Edits to a nanobody directed at Finegoldia glutaredoxin

The nanobody covers a largely helical surface of Finegoldia glutaredoxin, where acidic side chains lie alongside aromatic and aliphatic ones. All structures and outcomes described here come from computation, and none has been measured.

Target sequence: MFEINVYTTNDDPLYDKTIKCIKDVLGEEDFNTYVRVLNIAKNEVSKEFLLENKINCVPVVRCNNYLVVGYDPEKIEKYINKGFDEYMQSKK

Starting nanobody: DVQLVESGGGLVQPGGSLRLSCAASESDISPLIMAWYRQGPGEQRELVAVILKGGYTSYADSVKGRFTISRDNAKNMVYLLMSNLRPEDTAVYYCNRFNHGPWGQGTQVTVSS

Folding the sequences together gives this model.
Amino acid sequence: MFEINVYTTNDDPLYDKTIKCIKDVLGEEDFNTYVRVLNIAKNEVSKEFLLENKINCVPVVRCNNYLVVGYDPEKIEKYINKGFDEYMQSKK
Amino acid sequence: DVQLVESGGGLVQPGGSLRLSCAASESDISPLIMAWYRQGPGEQRELVAVILKGGYTSYADSVKGRFTISRDNAKNMVYLLMSNLRPEDTAVYYCNRFNHGPWGQGTQVTVSS
Repeated sequence: MFEINVYTTNDDPLYDKTIKCIKDVLGEEDFNTYVRVLNIAKNEVSKEFLLENKINCVPVVRCNNYLVVGYDPEKIEKYINKGFDEYMQSKK
Repeated sequence: DVQLVESGGGLVQPGGSLRLSCAASESDISPLIMAWYRQGPGEQRELVAVILKGGYTSYADSVKGRFTISRDNAKNMVYLLMSNLRPEDTAVYYCNRFNHGPWGQGTQVTVSS
């Protein structure tokens, strides 16, 4: 299943810019289908994932094995695109 | 609900080219991820190409380098330019949103000498 995870909190000042960036790449309706927003204050598994990867800040955008820490719109677009390339290859 | 009609299929010799068209109505496709699929005789439908809202394109390995997906949002159209066609490209081709149904009638492409 193709999926993008956004790790955030209620107080993440970069959240709105991060979401807008993803919607510009994917589309608004496809955002609702493929993007999961994970509040690490309310989701212990998501918080542990970041700790295991030694990440101490939000937002983090995850696509497959790629992580973007902080707001980096060029990497967000790049890794979403790479995620689609990997998805297309896995559909043999 | 987006209504999609595929066209442009036909009989072509190996090595030939075809351009498939997908005319969308009822809804604007410009904010959507669009895709081409195909289904060969006795096979399951397979994803062939995808184009994101932002314009990025990606392809199945079997067609990469030979097929080009594109879109014209002003005309509400999606295209598949197929070059260097092979007999194994013989299939009914379908246009749709990425990972969405239902399916239209499709357009038949037959590659045979």

Residues are numbered sequentially along each chain, without an antibody numbering scheme. Each trial edits the running best, initially the starting nanobody, and is compared with it. Target residues are marked as such; all others belong to the binder.

Trial 1. F98R makes predicted binding much weaker. In CDR3, F98 rests against target Y34, F84 and Y87, whereas the arginine variant cannot be placed reliably on the target. A charged side chain is probably ill suited to this aromatic cluster.

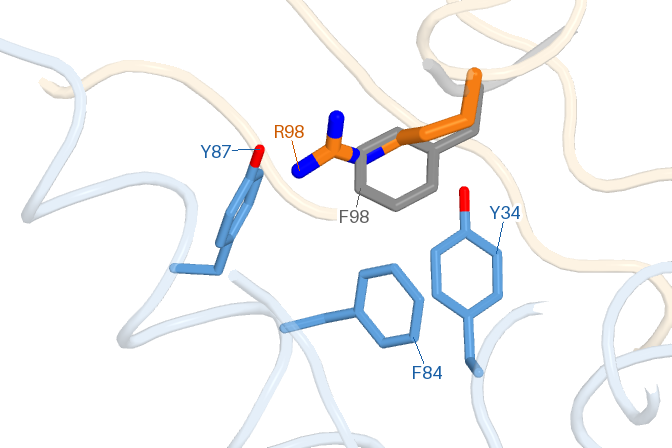
F98R overlaid on the earlier pose, with the old side chain in gray, the new one in orange, and target Y34, F84 and Y87 in blue. Throughout, dashed lines are the polar contacts of just the one model drawn; the description keeps to bonds found in a majority of the models.

Trial 2. Variant I33Y+N99D is predicted to be strongly affinity-lowering. I33 in CDR1 contacts target D30 and F84 and hydrogen-bonds to that aspartate through its backbone, while N99 in CDR3 hydrogen-bonds to target Y87. No dependable complex emerges. Either the added bulk at 33 or a negative charge near an acidic surface could be responsible.

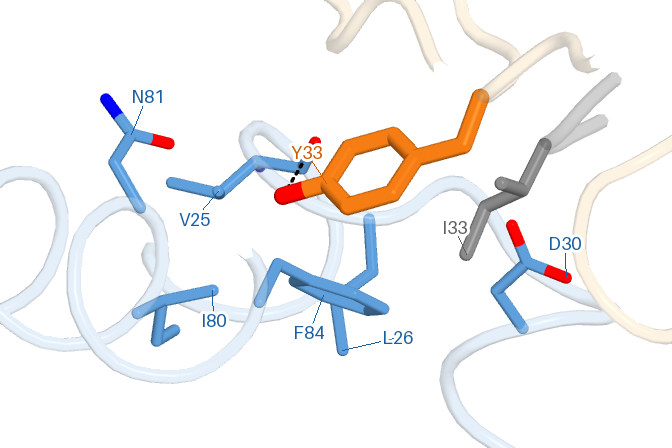
I33Y among target residues including L26, D30 and F84.

Trial 3. Per the model, F98H probably impairs recognition of the target. Histidine keeps the phenylalanine's aromatic neighbours and adds a hydrogen bond to target Y34, but salt bridges from D61 to target K92 and from R97 to target D30 disappear. The new bond apparently does not compensate for these losses and a more polar ring.

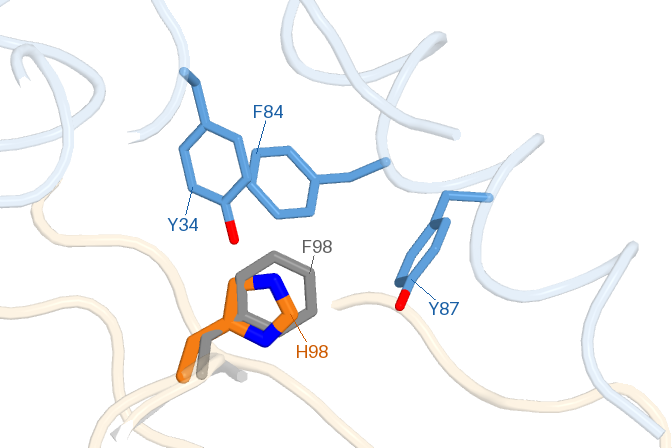
F98H beside target Y34, F84 and Y87.

Trial 4. With K53H+Y56N+N99Y, the nanobody is expected to bind far more loosely than the running best. In CDR2, K53 lies against target L26 and G27, and Y56 covers target N81 and D85, hydrogen-bonding to the latter. The edits remove that ring and also replace the asparagine bonded to target Y87. The variant's position is uncertain, and no single edit can be blamed.

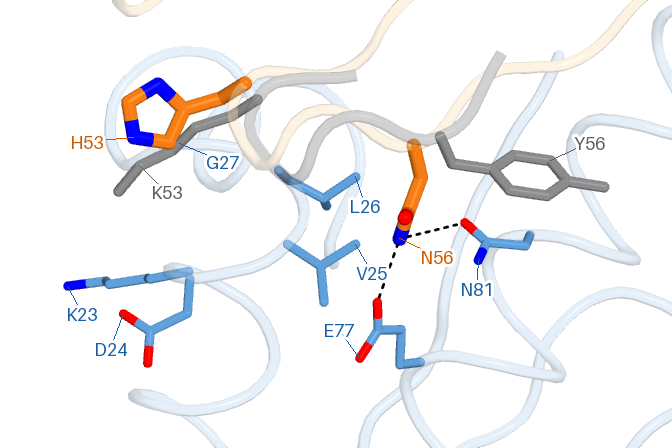
K53H and Y56N near target L26, G27 and N81.

Trial 5. In terms of predicted binding, P31L+K53E+T57M is a large step backward from the running best. P31 in CDR1 only skims the target loop around G27, and T57 in CDR2 grazes target D85. No trustworthy arrangement is found. Reversing the charge at 53 near an acidic stretch is a plausible cause, though the other edits may contribute.

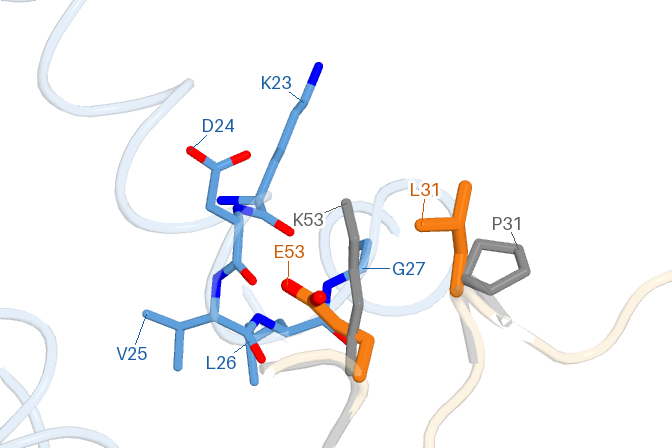
K53E and P31L overlaid on the earlier pose, near target residues K23 to G27.

Trial 6. I33M+S58T+Y59N weakens the computed interaction with the target. M33 keeps the isoleucine's contacts and reaches target Y34. In CDR2, T58 retains the serine's hydrogen bond to target D85 and adds contact with target F84 and M88, while position 59 stays marginal. V50 also gains target F84, so the contacts do not explain the decline.

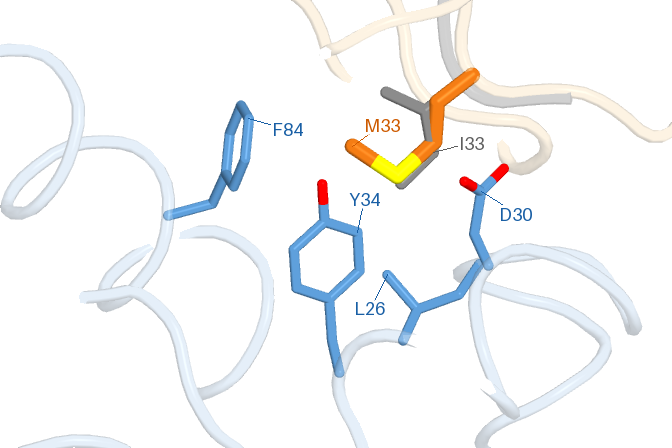
I33M beside target L26, D30, Y34 and F84.

Trial 7. Y56F makes predicted binding stronger. Phenylalanine still covers target N81 and D85 but gives up the hydrogen bond to the aspartate, against which S58 now sits more closely. The ring seems to be the useful part, and the hydroxyl may not repay the cost of shedding its water. This variant becomes the running best.

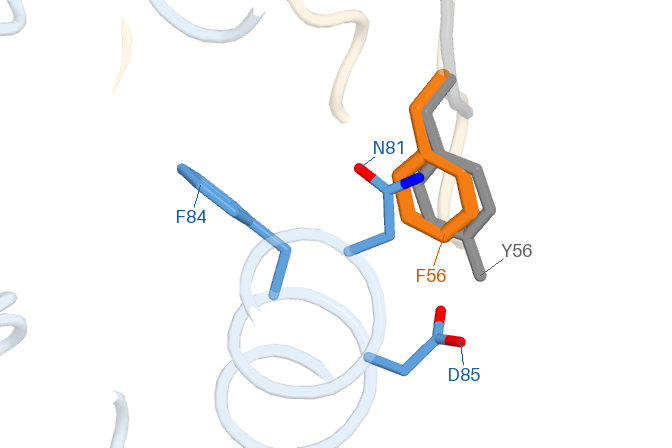
Y56F beside target N81, F84 and D85.

Trial 8. Variant L52E+F56Y is computed to be sharply affinity-lowering. L52 in CDR2 leans on target F84, and the edited nanobody has no credible placement. Because F56Y merely restores the starting residue, which supported a defined complex, L52E is the likely cause. A carboxylate would be a poor partner for that nonpolar ring.

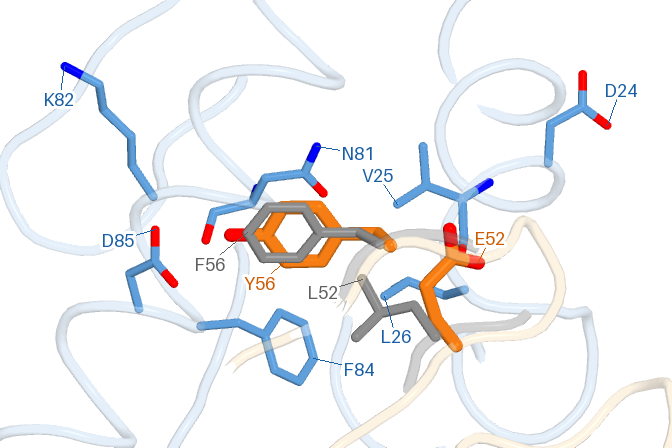
L52E and F56Y overlaid on the earlier pose, near target V25, N81, F84 and D85.

Trial 9. Per the model, S58K probably impairs recognition of the target severely. Lysine exchanges the serine's hydrogen bond to target D85 for a salt bridge and extends to target M88 and Q89. P31 gains backbone bonds to target E28 and E29, but I33, L47 and K53 lose target F84, Y87 and L26, respectively. The long side chain appears to shift the binder, sacrificing nonpolar contact.

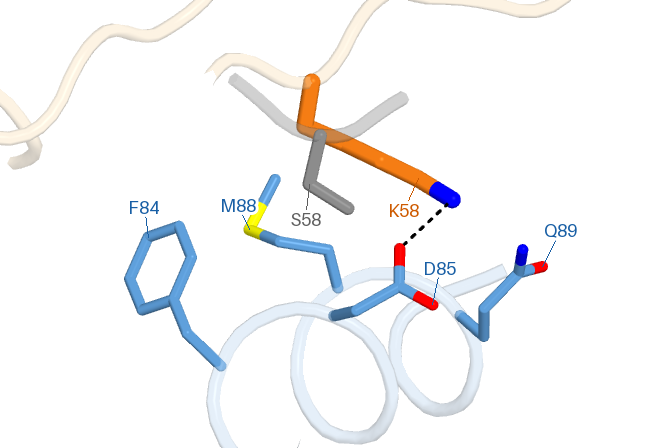
S58K beside target F84, D85, M88 and Q89.

Trial 10. F56N+T57R+R97Q yields a nanobody predicted to bind much more loosely than the running best. The edits remove the ring over target N81 and D85, put a charge at peripheral position 57, and take away the arginine in CDR3 that pairs with target E29 and D30. The complex is left undefined, and the individual effects cannot be separated.

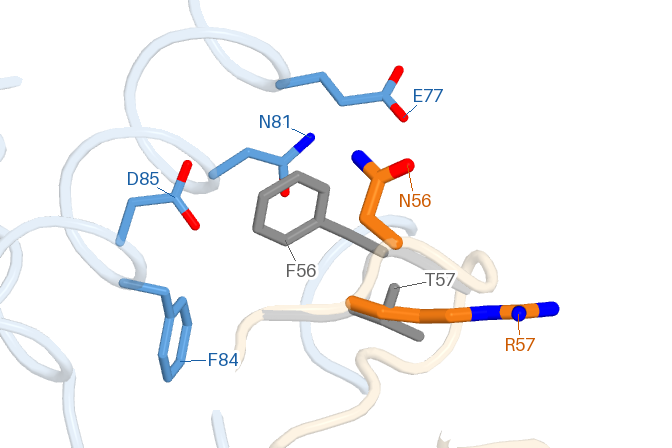
F56N and T57R near target E77, N81, F84 and D85.

Trial 11. L52F+S58L is, by prediction, a major step backward from the running best. The leucine touching target F84 becomes bulkier, and the serine bonded to target D85 becomes a residue whose side chain cannot hydrogen-bond. No reliable binding mode results. Crowding or the missing hydroxyl could account for this.

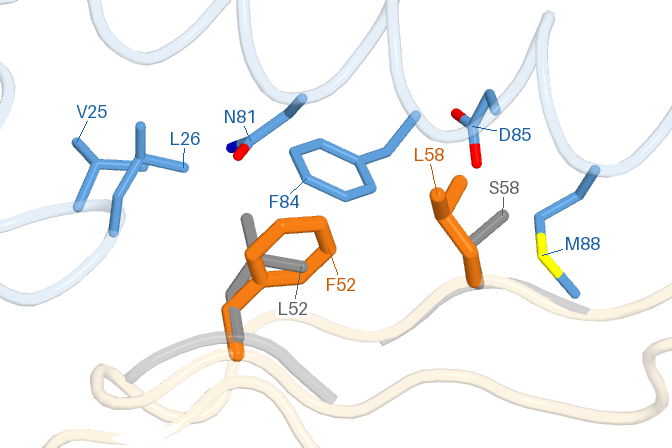
S58L and L52F overlaid on the earlier pose, near target V25, F84, D85 and M88.

Trial 12. L32V+L52F+F98N greatly weakens the modelled interaction with the target. In CDR1, V32 only brushes target E29, which leucine contacted fully. F52 keeps target F84 and adds target V25 and L26. N98 hydrogen-bonds to target D30 and Y34 but abandons the aromatic packing, and I33 and L47 lose target F84 and Y87. The damage may arise at 98, although this combination cannot establish that.

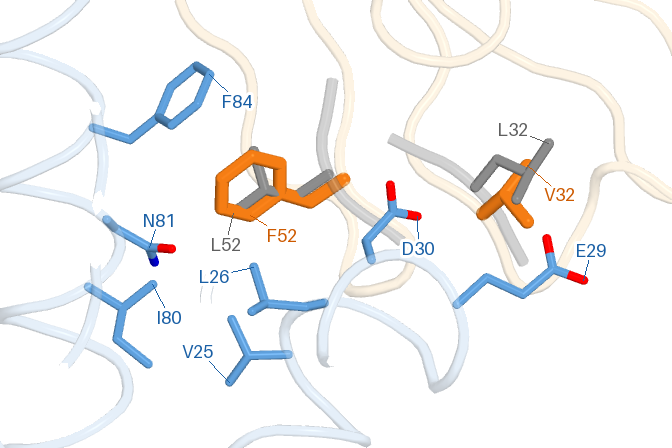
L52F and L32V near target V25, L26, E29, D30 and F84.

Trial 13. N99S leaves predicted binding about the same. The hydrogen bond to target Y87 gives way to contact and a backbone hydrogen bond with target Y34, and I33 gains target L26. The asparagine's bond therefore seems replaceable. The edit is not carried forward.

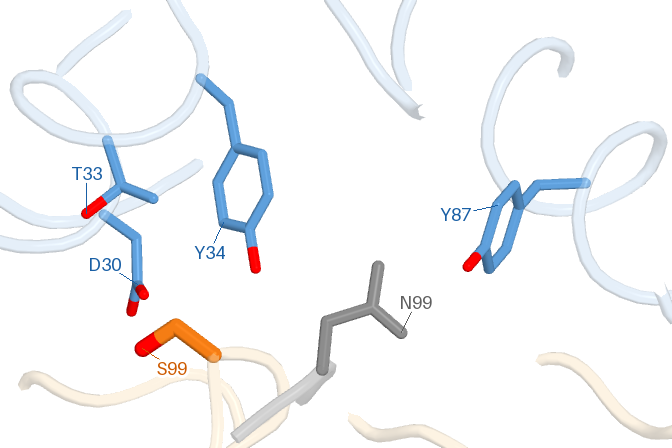
N99S near target D30, T33, Y34 and Y87.

Trial 14. Variant F56K+R97D is predicted to be heavily affinity-lowering. Lysine replaces the ring over target N81 and D85, and aspartate replaces the arginine paired with target E29 and D30. The model finds no convincing fit. Repulsion among carboxylates is a reasonable suspect, as is the loss of the ring.

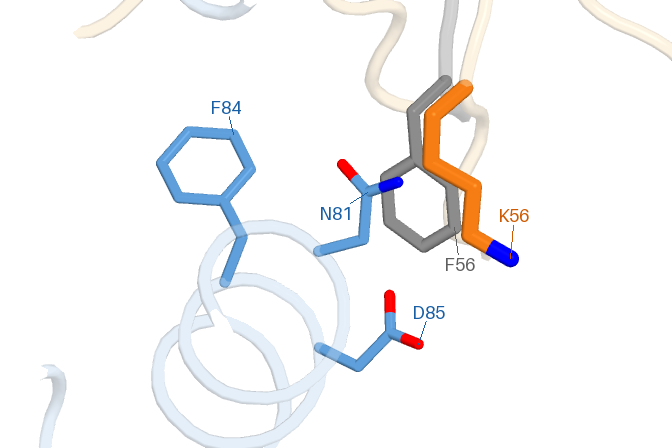
F56K beside target N81, F84 and D85.

Trial 15. Per the model, V50F+Y59F+F98K probably impairs recognition of the target to a large degree. V50 in CDR2 meets target M88, which Y59 scarcely reaches. The variant's orientation is unresolved. Lysine in the aromatic cluster recalls the arginine of trial 1, but a bulky residue at 50 could also interfere.

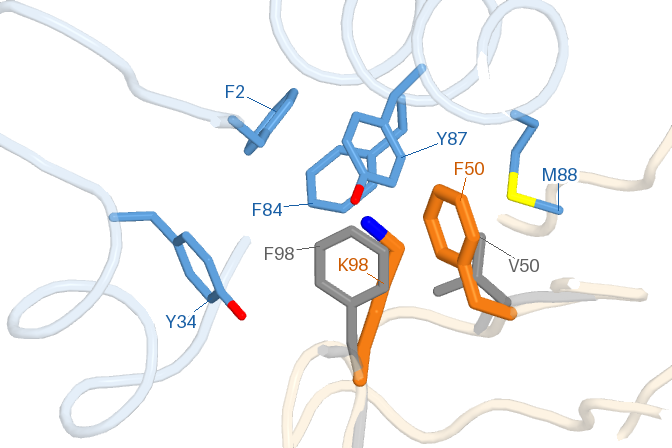
F98K and V50F overlaid on the earlier pose, near target Y34, F84, Y87 and M88.

Trial 16. With K53I+F98L, the nanobody is expected to bind about as tightly as the running best. I53 contacts target V25 and L26 instead of L26 and G27, and G54 loses its backbone bond to target V25. L98 keeps target F84 and Y87 and the backbone bond to target Y34. Leucine may thus stand in for phenylalanine, unless the edits offset each other. Neither is retained.

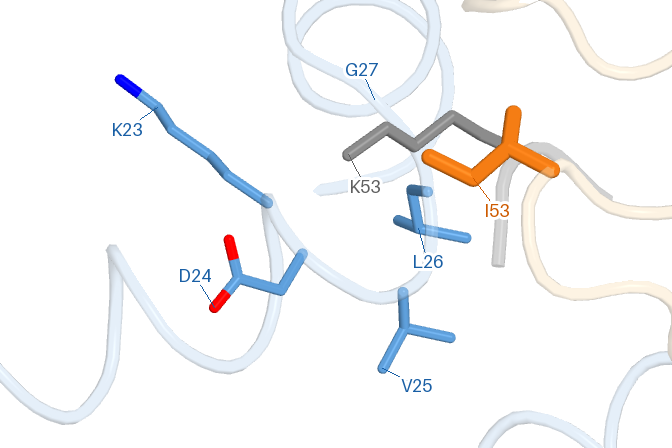
K53I beside target residues K23 to G27.

Trial 17. In terms of computed binding, F98Y is a step backward from the running best. Tyrosine keeps target F84 but leaves target Y34 and Y87 for target M88 and a hydrogen bond to target K91. The surrounding contacts rearrange as in trial 9. The hydroxyl may draw the ring out of the cluster in favor of a polar partner.

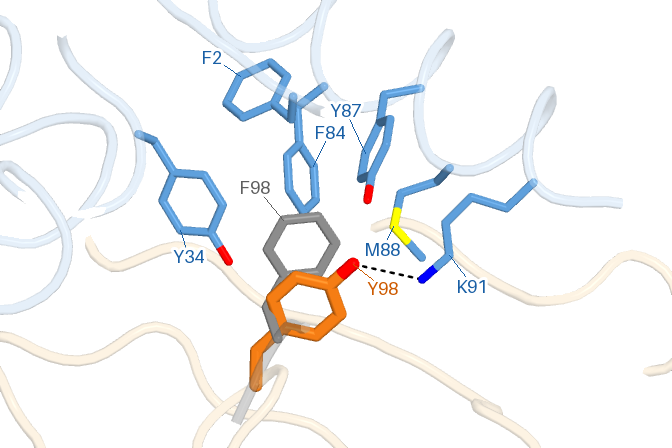
F98Y among target Y34, F84, Y87, M88 and K91.

Trial 18. P31E+N99L strengthens the predicted interaction with the target. E31, like the proline, only skims target L26, G27 and D30. L99 lies against target Y87 in place of the asparagine's hydrogen bond, while I33 gains target L26 and Y34 and F98 gains target F2. Broader nonpolar contact is a plausible explanation, though neither edit is tested alone. Both enter the running best.

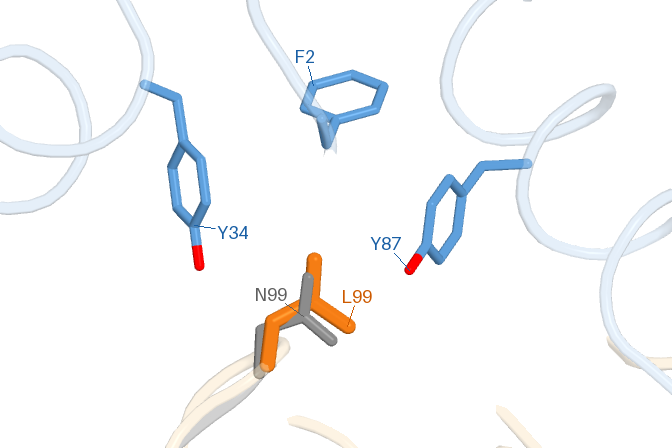
N99L near target F2, Y34 and Y87.

Trial 19. G54S+Y59N+H100Q makes predicted binding stronger. In CDR2, S54 preserves the glycine's backbone bond to target V25 and now also nestles against it, and V50 gains target F84. N59 remains at the fringe near target M88, as does Q100 in CDR3 near target T33 and Y34. The closer fit may help, but credit cannot be divided. All three edits are kept.

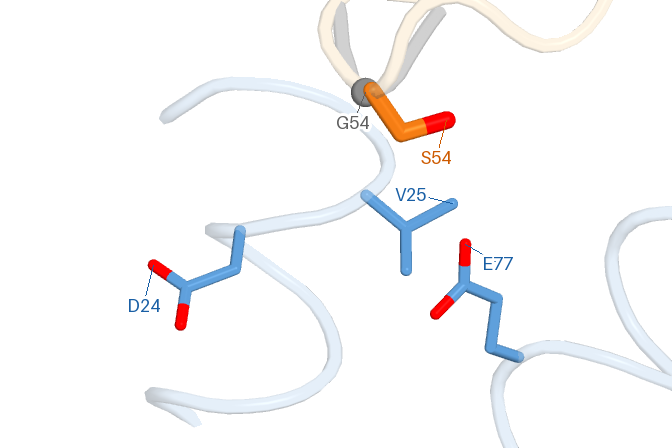
G54S beside target D24, V25 and E77.

The best design overall is that of trial 19, which carries P31E+G54S+Y56F+Y59N+N99L+H100Q. Its interface is modelled with confidence, and it is predicted to bind far better than the starting nanobody.

Final nanobody: DVQLVESGGGLVQPGGSLRLSCAASESDISELIMAWYRQGPGEQRELVAVILKSGFTSNADSVKGRFTISRDNAKNMVYLLMSNLRPEDTAVYYCNRFLQGPWGQGTQVTVSS

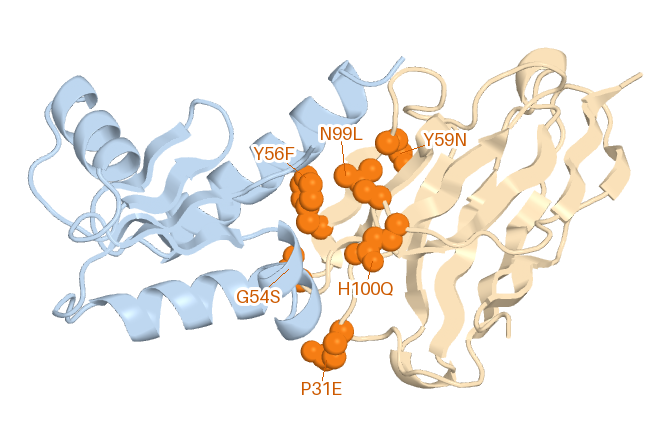
The final complex, with the target in pale blue, the binder in pale orange and side chains that differ from the start as orange spheres.

The predictions favor a nonpolar core over target Y34, F84, Y87 and M88, supplied by I33, L47, V50, L52 and F98. Position 98 has the clearest preference: phenylalanine, or possibly leucine, with every more polar replacement faring worse. Phenylalanine is preferred to tyrosine at 56, over target N81 and D85, and leucine at 99 suits target Y87, although that evidence comes from a paired edit.

Around this core, the favored designs keep a small serine at 58 for target D85, backbone bonding from CDR2 to target V25, and R97 against target E29 and D30, though the arginine is only ever replaced alongside other edits. The predictions argue against charge at 52 or 98, a long side chain at 58, and new hydrogen bonds or salt bridges obtained at the expense of the nonpolar core.